# Nanobody designs against a Paenibacillus BppU N-terminal domain-containing protein

Target, possibly one domain of the full protein: MAMKNQNFEMFAGDTKNVTVTVTGVDLTGASVKWAMKKSIYNAEPDVYKDTLTGVTITAPDKFVIAFKPADTAALSGGFYHEAEVTDASGNVSTLLSGTITVNRSGV

Starting nanobody (numbered sequentially along the chain): QVQLVESGGGLVQSGDSLRLSCTASGRSIRLYLVGWYRQAPGKRRELVADIFDEGFIDYADSVKGRFTISRDNTKDTVYLQMNSLKPEDTAVYYCNAFRLLSKDSYWGKGTQVTVSS

Computed backbone of the complex, before any changes:
Amino acid sequence: MAMKNQNFEMFAGDTKNVTVTVTGVDLTGASVKWAMKKSIYNAEPDVYKDTLTGVTITAPDKFVIAFKPADTAALSGGFYHEAEVTDASGNVSTLLSGTITVNRSGV
Amino acid sequence: QVQLVESGGGLVQSGDSLRLSCTASGRSIRLYLVGWYRQAPGKRRELVADIFDEGFIDYADSVKGRFTISRDNTKDTVYLQMNSLKPEDTAVYYCNAFRLLSKDSYWGKGTQVTVSS
């Protein structure tokens, strides 16, 4: 059910909202975790968001990831990212995965 | 549960090529970030290359231009093509499959690559 190859680009340090439309899952009453990471050497993601902080479910089929400038100001290059849903019944599943390219700011 | 099996290692001469394979069984790894790592005697395990899909491939600086990582999800297999091998590439090469949010991590048992001068 996971939506693969959800790829996008952004510029480091931008304020950016990424709207994700999902298929085959109802986000009503759900929570979402999302993260991105460059290397598996680090246990911690480079950016993490969830429905308490930085992810907003805006419709039964849509959620928004809100990036603040500080999230990406020191980042560049390619990142792996994924989202995980916990539905209203408590079932956990992978919602999407893909890549993010963070371009350096064009000063 | 995922089981990873590496193959393709061996003894070769400097300048030769080898192709390593990492094949998964039990569960598909198509949604996993898959990486090749290596560990020489007395050294820490280091990342060689990792791949999620064609849009996310990363290489250690020491292997850029010589090694190519690829994957075939229909076979649940990840390959490492190693060209222009050097004695310093001698190590046990390990495959890892990783999921970011669950932090699931699976390692193979490794395959030995030995490059003679």

None of these binders was made or assayed; structures and binding effects alike were predicted.

## Design 1

After p.Leu101Tyr + p.Ser102Lys, the binder was predicted to bind more loosely. The mutations put an aromatic ring and a positive charge side by side in CDR3. Neither this design nor the starting nanobody, which remained the incumbent, could be placed reliably on the target, so no contact explained the loss.

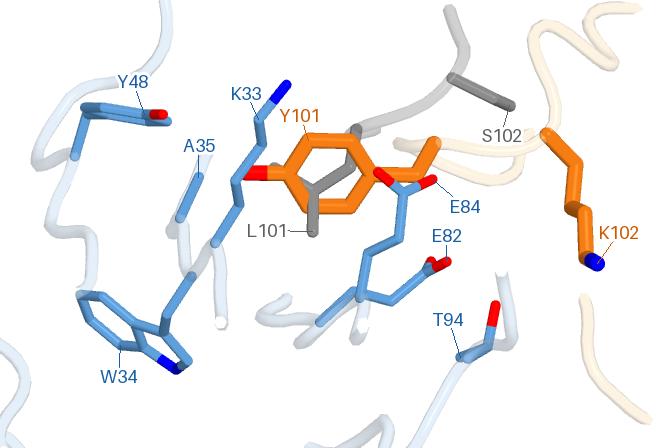
Binder p.Leu101Tyr + p.Ser102Lys, old side chains gray and new ones orange, with target residues including Trp34, Glu82 and Glu84 in blue. The close-ups each come from a single predicted structure, whose polar contacts are dashed; only those that persist from model to model count as bonds in the text.

## Design 2

Predicted binding, given p.Gly55Asn + p.Leu101Ile, stayed about level. CDR2 exchanged a flexible glycine for an amide, while position 101 kept its size and hydrophobicity but branched closer to the backbone. The binding mode remained uncertain, and the incumbent stayed.

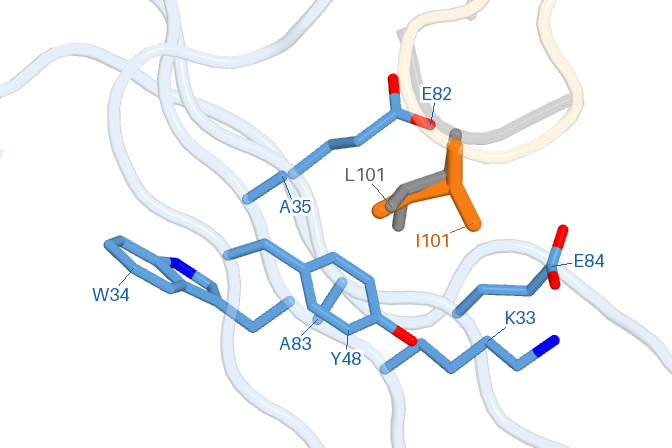
Binder p.Leu101Ile with target Lys33, Trp34, Ala35 and Glu82.

## Design 3

Here p.Phe52Tyr + p.Leu101Ala lowered computed binding. The CDR2 ring gained a hydroxyl, and the CDR3 leucine shrank to a methyl group. Reduced hydrophobicity may have mattered, but there was no dependable interface against which to check that.

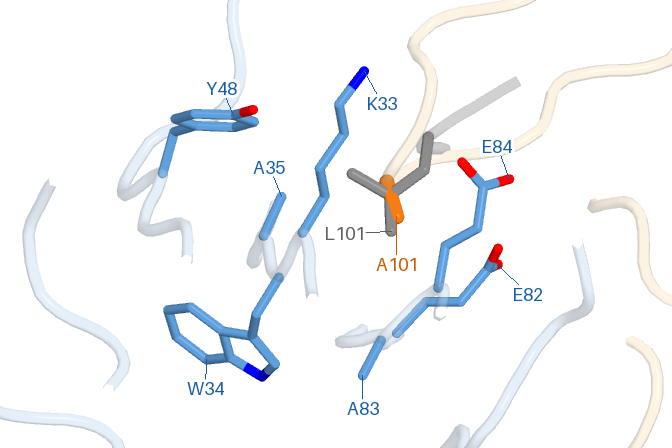
Binder p.Leu101Ala with target Trp34, Ala35, Tyr48 and Glu82.

## Design 4

It seemed that p.Arg99Gln + p.Leu101Val left predicted affinity lower. CDR3 lost a positive charge while staying polar at position 99, and lost a carbon at 101. With the placement unresolved, neither change could be tied to a contact.

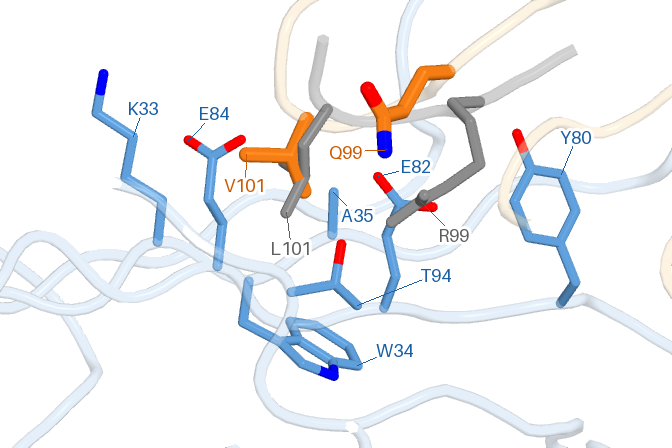
Binder p.Arg99Gln + p.Leu101Val with target Trp34, Tyr80, Glu82 and Thr94.

## Design 5

As for p.Gly55Asp + p.Leu100Ile, modelled binding suffered. Aspartate added negative charge to CDR2, and isoleucine brought bulk nearer the CDR3 backbone. Both can restrict loop shape, though the complex was too uncertain to reveal a cause.

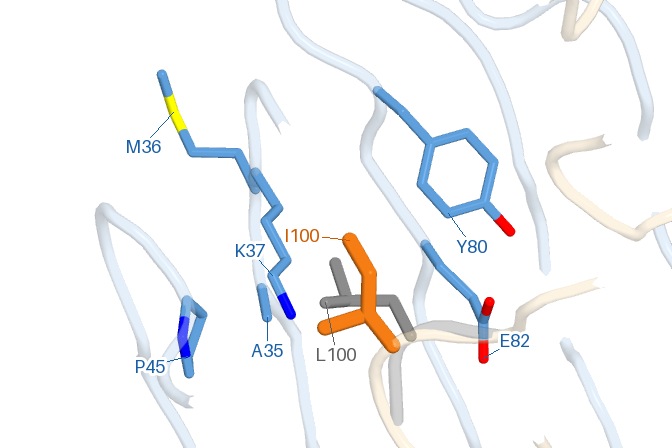
Binder p.Leu100Ile with target Ala35, Lys37, Tyr80 and Glu82.

## Design 6

After p.Gly55Asn + p.Lys103Leu, the binder was expected to bind more loosely, again without a trustworthy placement. Asn55 had been tolerated in design 2, so suspicion fell tentatively on replacing the charged CDR3 lysine with a hydrophobic residue.

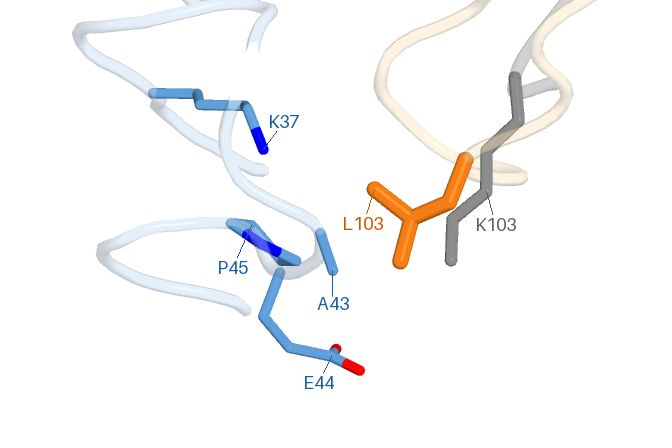
Binder p.Lys103Leu with target Lys37, Ala43, Glu44 and Pro45.

## Design 7

Computed binding, given p.Phe56Tyr + p.Leu100Phe, dropped. Both side chains grew, with a hydroxyl added in CDR2 and a ring in CDR3. No reliable contacts accounted for the result, and the starting nanobody was still the incumbent.

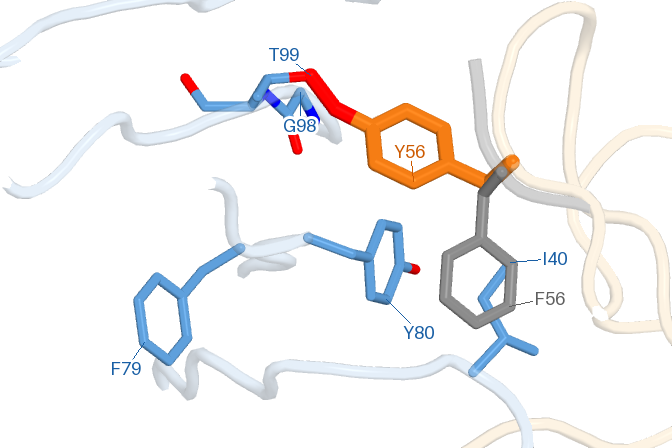
Binder p.Phe56Tyr with target Ile40, Phe79 and Tyr80, the old binder overlaid on the new pose.

## Design 8

Here p.Asp58Asn + p.Arg99Leu raised predicted binding. A well-defined complex emerged, in which binder Asn58 grazed target Lys38 and binder Leu99 lightly touched target Glu82 and Thr94. Such faint contacts explained little, although removing two charges may have made the surface easier to bury. Both mutations were carried forward in the new incumbent.

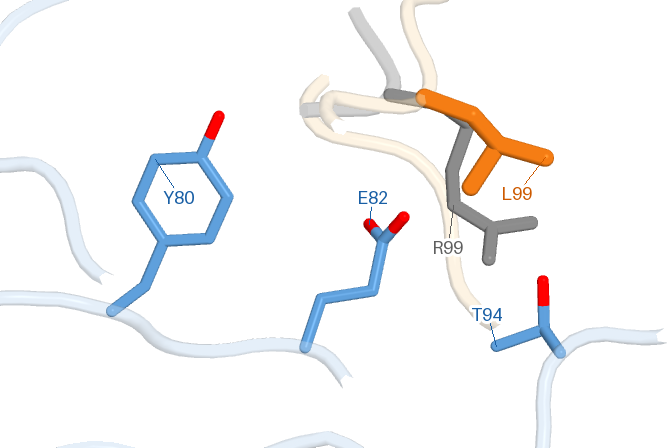
Binder p.Arg99Leu with target Tyr80, Glu82 and Thr94.

## Design 9

It appeared that p.Leu33Thr + p.Asp50Asn left modelled affinity far lower. In the incumbent, Leu33 of CDR1 rested against target Ile40 and Tyr80, while Asp50 of CDR2 just reached Ile40. The variant had no dependable placement. Small, polar threonine plausibly suited that hydrophobic patch poorly, but its effect was not isolated.

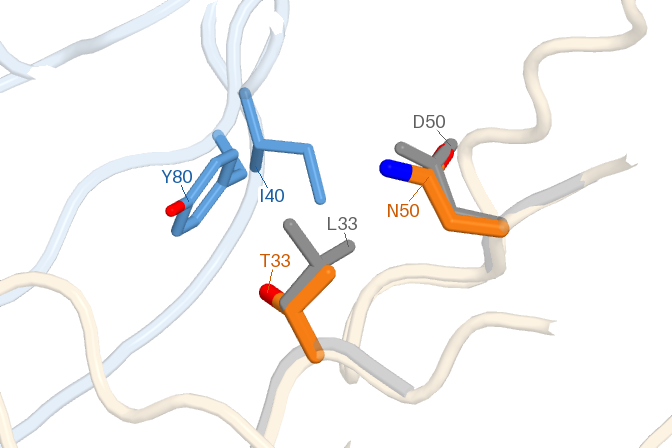
Binder p.Leu33Thr + p.Asp50Asn with target Ile40 and Tyr80, the variant overlaid on the earlier design's pose.

## Design 10

With p.Phe56Met + p.Ser102Thr, predicted binding suffered badly. Binder Phe56 had lain against target Lys38, Gly78, Phe79 and Tyr80, whereas binder Ser102 had only brushed Glu82 and Glu84. The binding mode became uncertain, perhaps because flexible methionine could not replace a flat ring, or because threonine's branch disturbed CDR3.

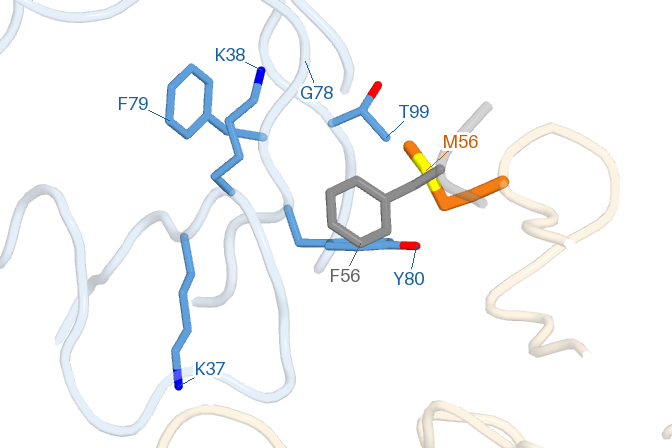
Binder p.Phe56Met with target Lys38, Gly78, Phe79 and Tyr80.

## Design 11

After p.Asp53Phe + p.Leu101Phe, the binder was predicted to bind much more loosely. Its Asp53 had skimmed target Thr99, while its Leu101 had nestled against target Lys33, Trp34, Ala35, Tyr48 and Glu82 through Glu84. No reliable complex remained. That site may have had too little room for a ring, consistent with Tyr101 in design 1, though both designs carried a second mutation.

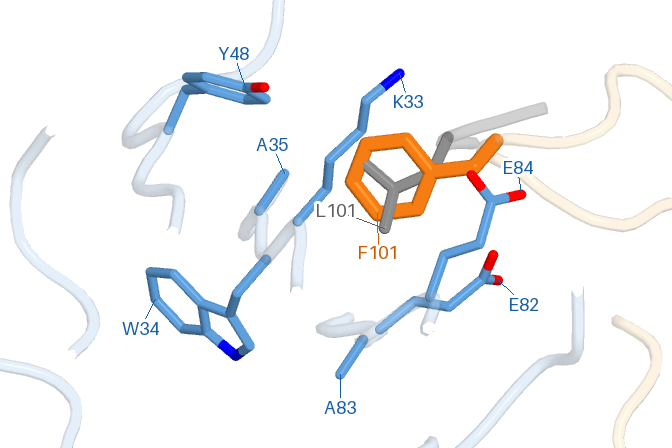
Binder p.Leu101Phe with target Lys33, Trp34, Ala35 and Glu84.

## Design 12

Modelled binding, given p.Phe56Trp + p.Ser102His, dropped steeply. Larger side chains replaced the binder's phenylalanine beside target Phe79 and Tyr80 and its serine beside target Glu82 and Glu84, and the placement became unreliable. Together with design 10, this suggested a narrow tolerance at one or both positions.

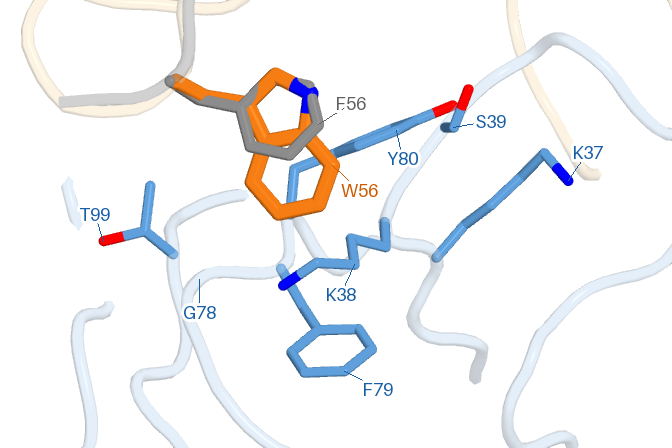
Binder p.Phe56Trp with target Lys38, Phe79 and Tyr80, the variant overlaid on the earlier design's pose.

## Design 13

Here p.Gly55Ser + p.Asn96Val greatly raised predicted binding. Binder Ser55 met target Thr99, where glycine had made no lasting contact. Position 96, at the base of CDR3, had no stable target partner before or after.

The binder also shifted. Its Leu31 left target Ala2 and Thr94 for Met3 and Asn5, its Tyr32 gained Met3, and its Leu100 lost Ala35. Serine may have steadied CDR2, and valine may have supported CDR3 from within, but their shares could not be separated. This design became the incumbent.

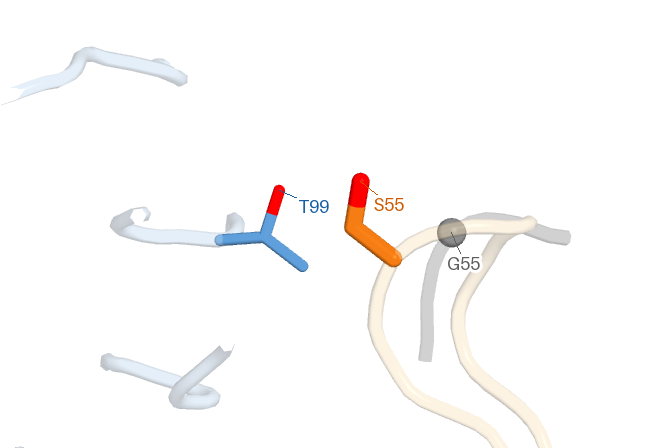
Binder p.Gly55Ser with target Thr99.

## Design 14

It seemed that p.Leu33Ile + p.Phe52Leu left computed affinity far lower. Both original binder residues had leaned on target Tyr80, and Phe52 had also covered the target strand at Ser97, Gly98 and Thr99. The variant could not be placed with confidence. Glycine leaves a strand's backbone open to a flat ring, so losing phenylalanine was a plausible cause.

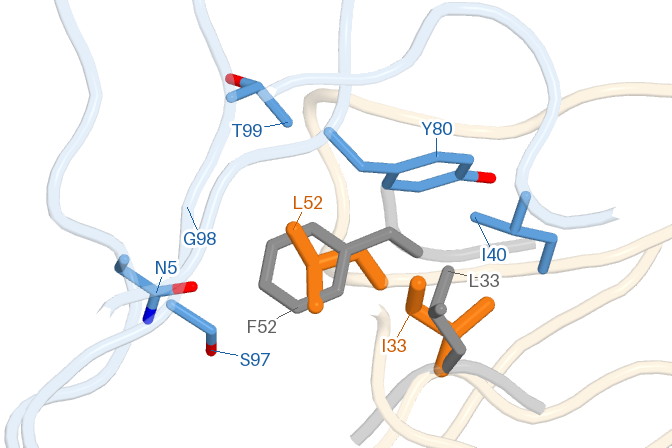
Binder p.Leu33Ile + p.Phe52Leu with target Tyr80, Ser97, Gly98 and Thr99.

## Design 15

As for p.Asp50Ala + p.Phe52Leu, predicted binding suffered. Binder Leu52 kept target Tyr80 and Gly98 but lost Ser97 and Thr99, and Ala50 only grazed target Ile40, against which aspartate had packed.

Binder Asn58 gained packing and a hydrogen bond with target Ile40, and the backbone of binder Ala60 bonded to target Tyr41. However, CDR1 lost its contacts with target Met3 and Asn5. The losses apparently outweighed the gains, and the incumbent stayed.

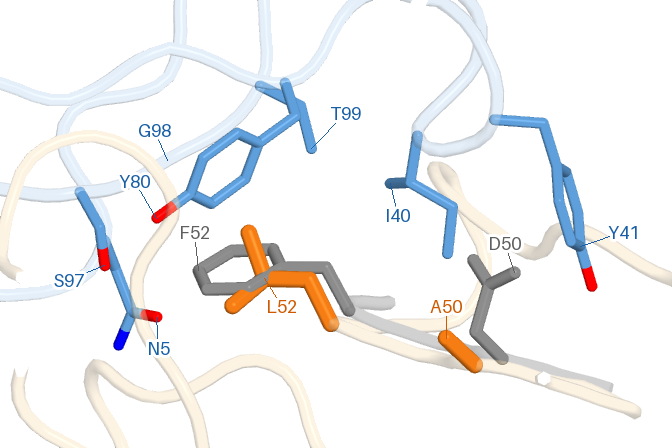
Binder p.Asp50Ala + p.Phe52Leu with target Ile40, Tyr41, Tyr80 and Gly98.

## Design 16

After p.Leu33Ile + p.Asp50Ala, the binder was predicted to bind much more tightly, and it became the incumbent. Its Ile33 preserved the packing against target Tyr80, while its Ala50 touched target Ile40 more lightly than aspartate had. Binder Asp53 settled against target Thr99, and binder Asn58 gained contact with target Ser39 and a hydrogen bond to the Ile40 backbone.

Removing a carboxylate beside hydrophobic Ile40 may have let that target loop sit more comfortably. Each mutation had lost when paired with p.Phe52Leu, which pointed to the missing ring as the likely liability in designs 14 and 15.

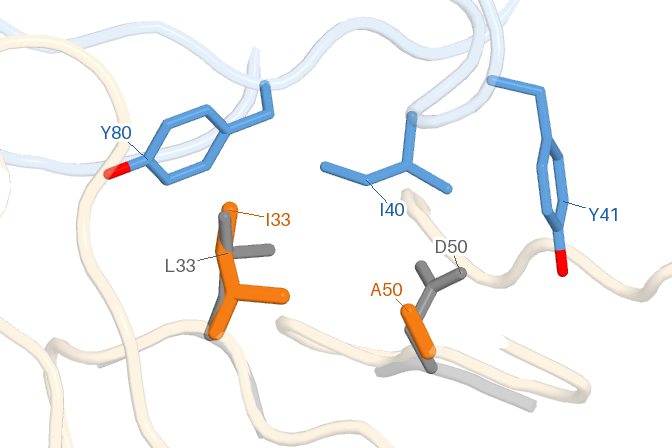
Binder p.Leu33Ile + p.Asp50Ala with target Ile40, Tyr41 and Tyr80.

## Design 17

Computed binding, given p.Leu100Tyr + p.Leu101Ile, stayed about level. Binder Tyr100 kept target Tyr80, traded Ile40 for Lys37, and hydrogen-bonded to the target's Ala43 backbone. Binder Ile101 retained leucine's partners, and both positions kept their backbone bonds to target Glu82.

Binder Asn58 gained a hydrogen bond to the target's Lys38 backbone, while binder Ser102 lost its backbone bond to target Glu84. The exchanges seemed to cancel, and neither mutation was kept.

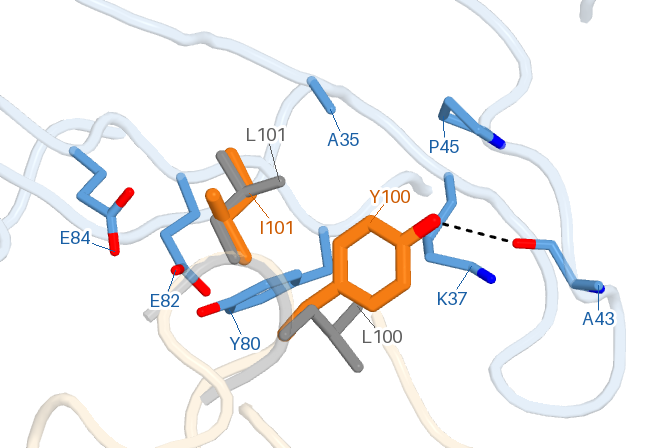
Binder p.Leu100Tyr + p.Leu101Ile with target Lys37, Ala43, Tyr80 and Glu82.

## Design 18

Here p.Tyr32Asn + p.Ser55Lys sharply lowered predicted binding. Binder Tyr32 had rested on target Met3, and binder Ser55 on target Thr99. Neither replacement held a steady contact, and the nanobody sat differently. Asparagine probably lacked the surface to cover methionine, and long, charged lysine may have fitted poorly where serine had been.

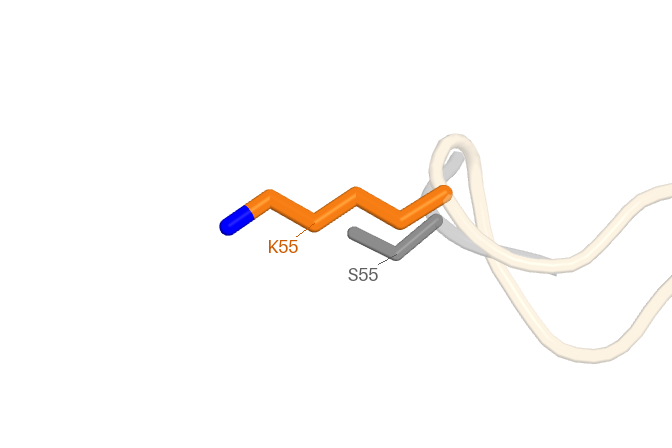
Binder p.Ser55Lys, the old binder overlaid on the new pose, with no target residue close enough to draw.

## What the predictions favored

Design 16 was the best overall, with far stronger predicted binding than the start. It carried p.Leu33Ile + p.Asp50Ala + p.Gly55Ser + p.Asp58Asn + p.Asn96Val + p.Arg99Leu.

Final sequence: QVQLVESGGGLVQSGDSLRLSCTASGRSIRLYIVGWYRQAPGKRRELVAAIFDESFINYADSVKGRFTISRDNTKDTVYLQMNSLKPEDTAVYYCVAFLLLSKDSYWGKGTQVTVSS

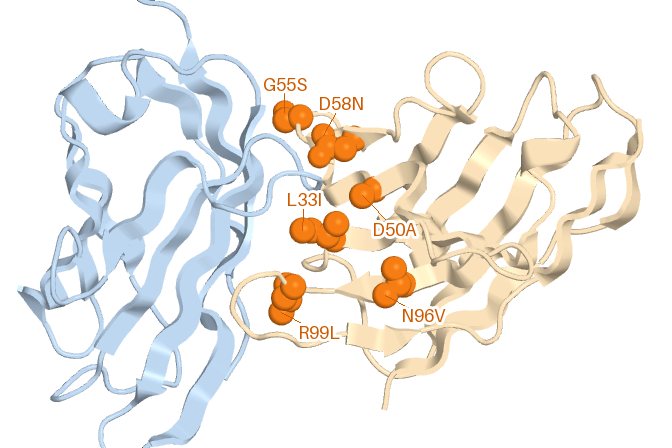
The whole final complex, target pale blue and binder pale orange, with side chains that differ from the start as orange spheres.

The predictions favored hydrophobic cover for target Ile40 and Tyr80, supplied by binder Ile33, Leu47, Phe52, Phe56, Phe98 and Leu100. In CDR3, they favored a leucine-sized aliphatic residue at 101 against target Lys33 through Ala35, with the backbone of binder residues 100 to 102 bonding to target Glu82. Binder Leu31, Tyr32 and Leu99 gathered around target Met3.

In CDR2, the preferred combination was small, uncharged Ala50, neutral Asn58 bonding to the target's Ile40 backbone, and short, polar Asp53 and Ser55 beside target Thr99.

Because mutations came in pairs, the things to avoid remained inferences: losing the ring at binder position 32 or 52, replacing Phe56 or Ser102, a polar residue at 33, a charge at 55, and either an aromatic or a smaller side chain at 101.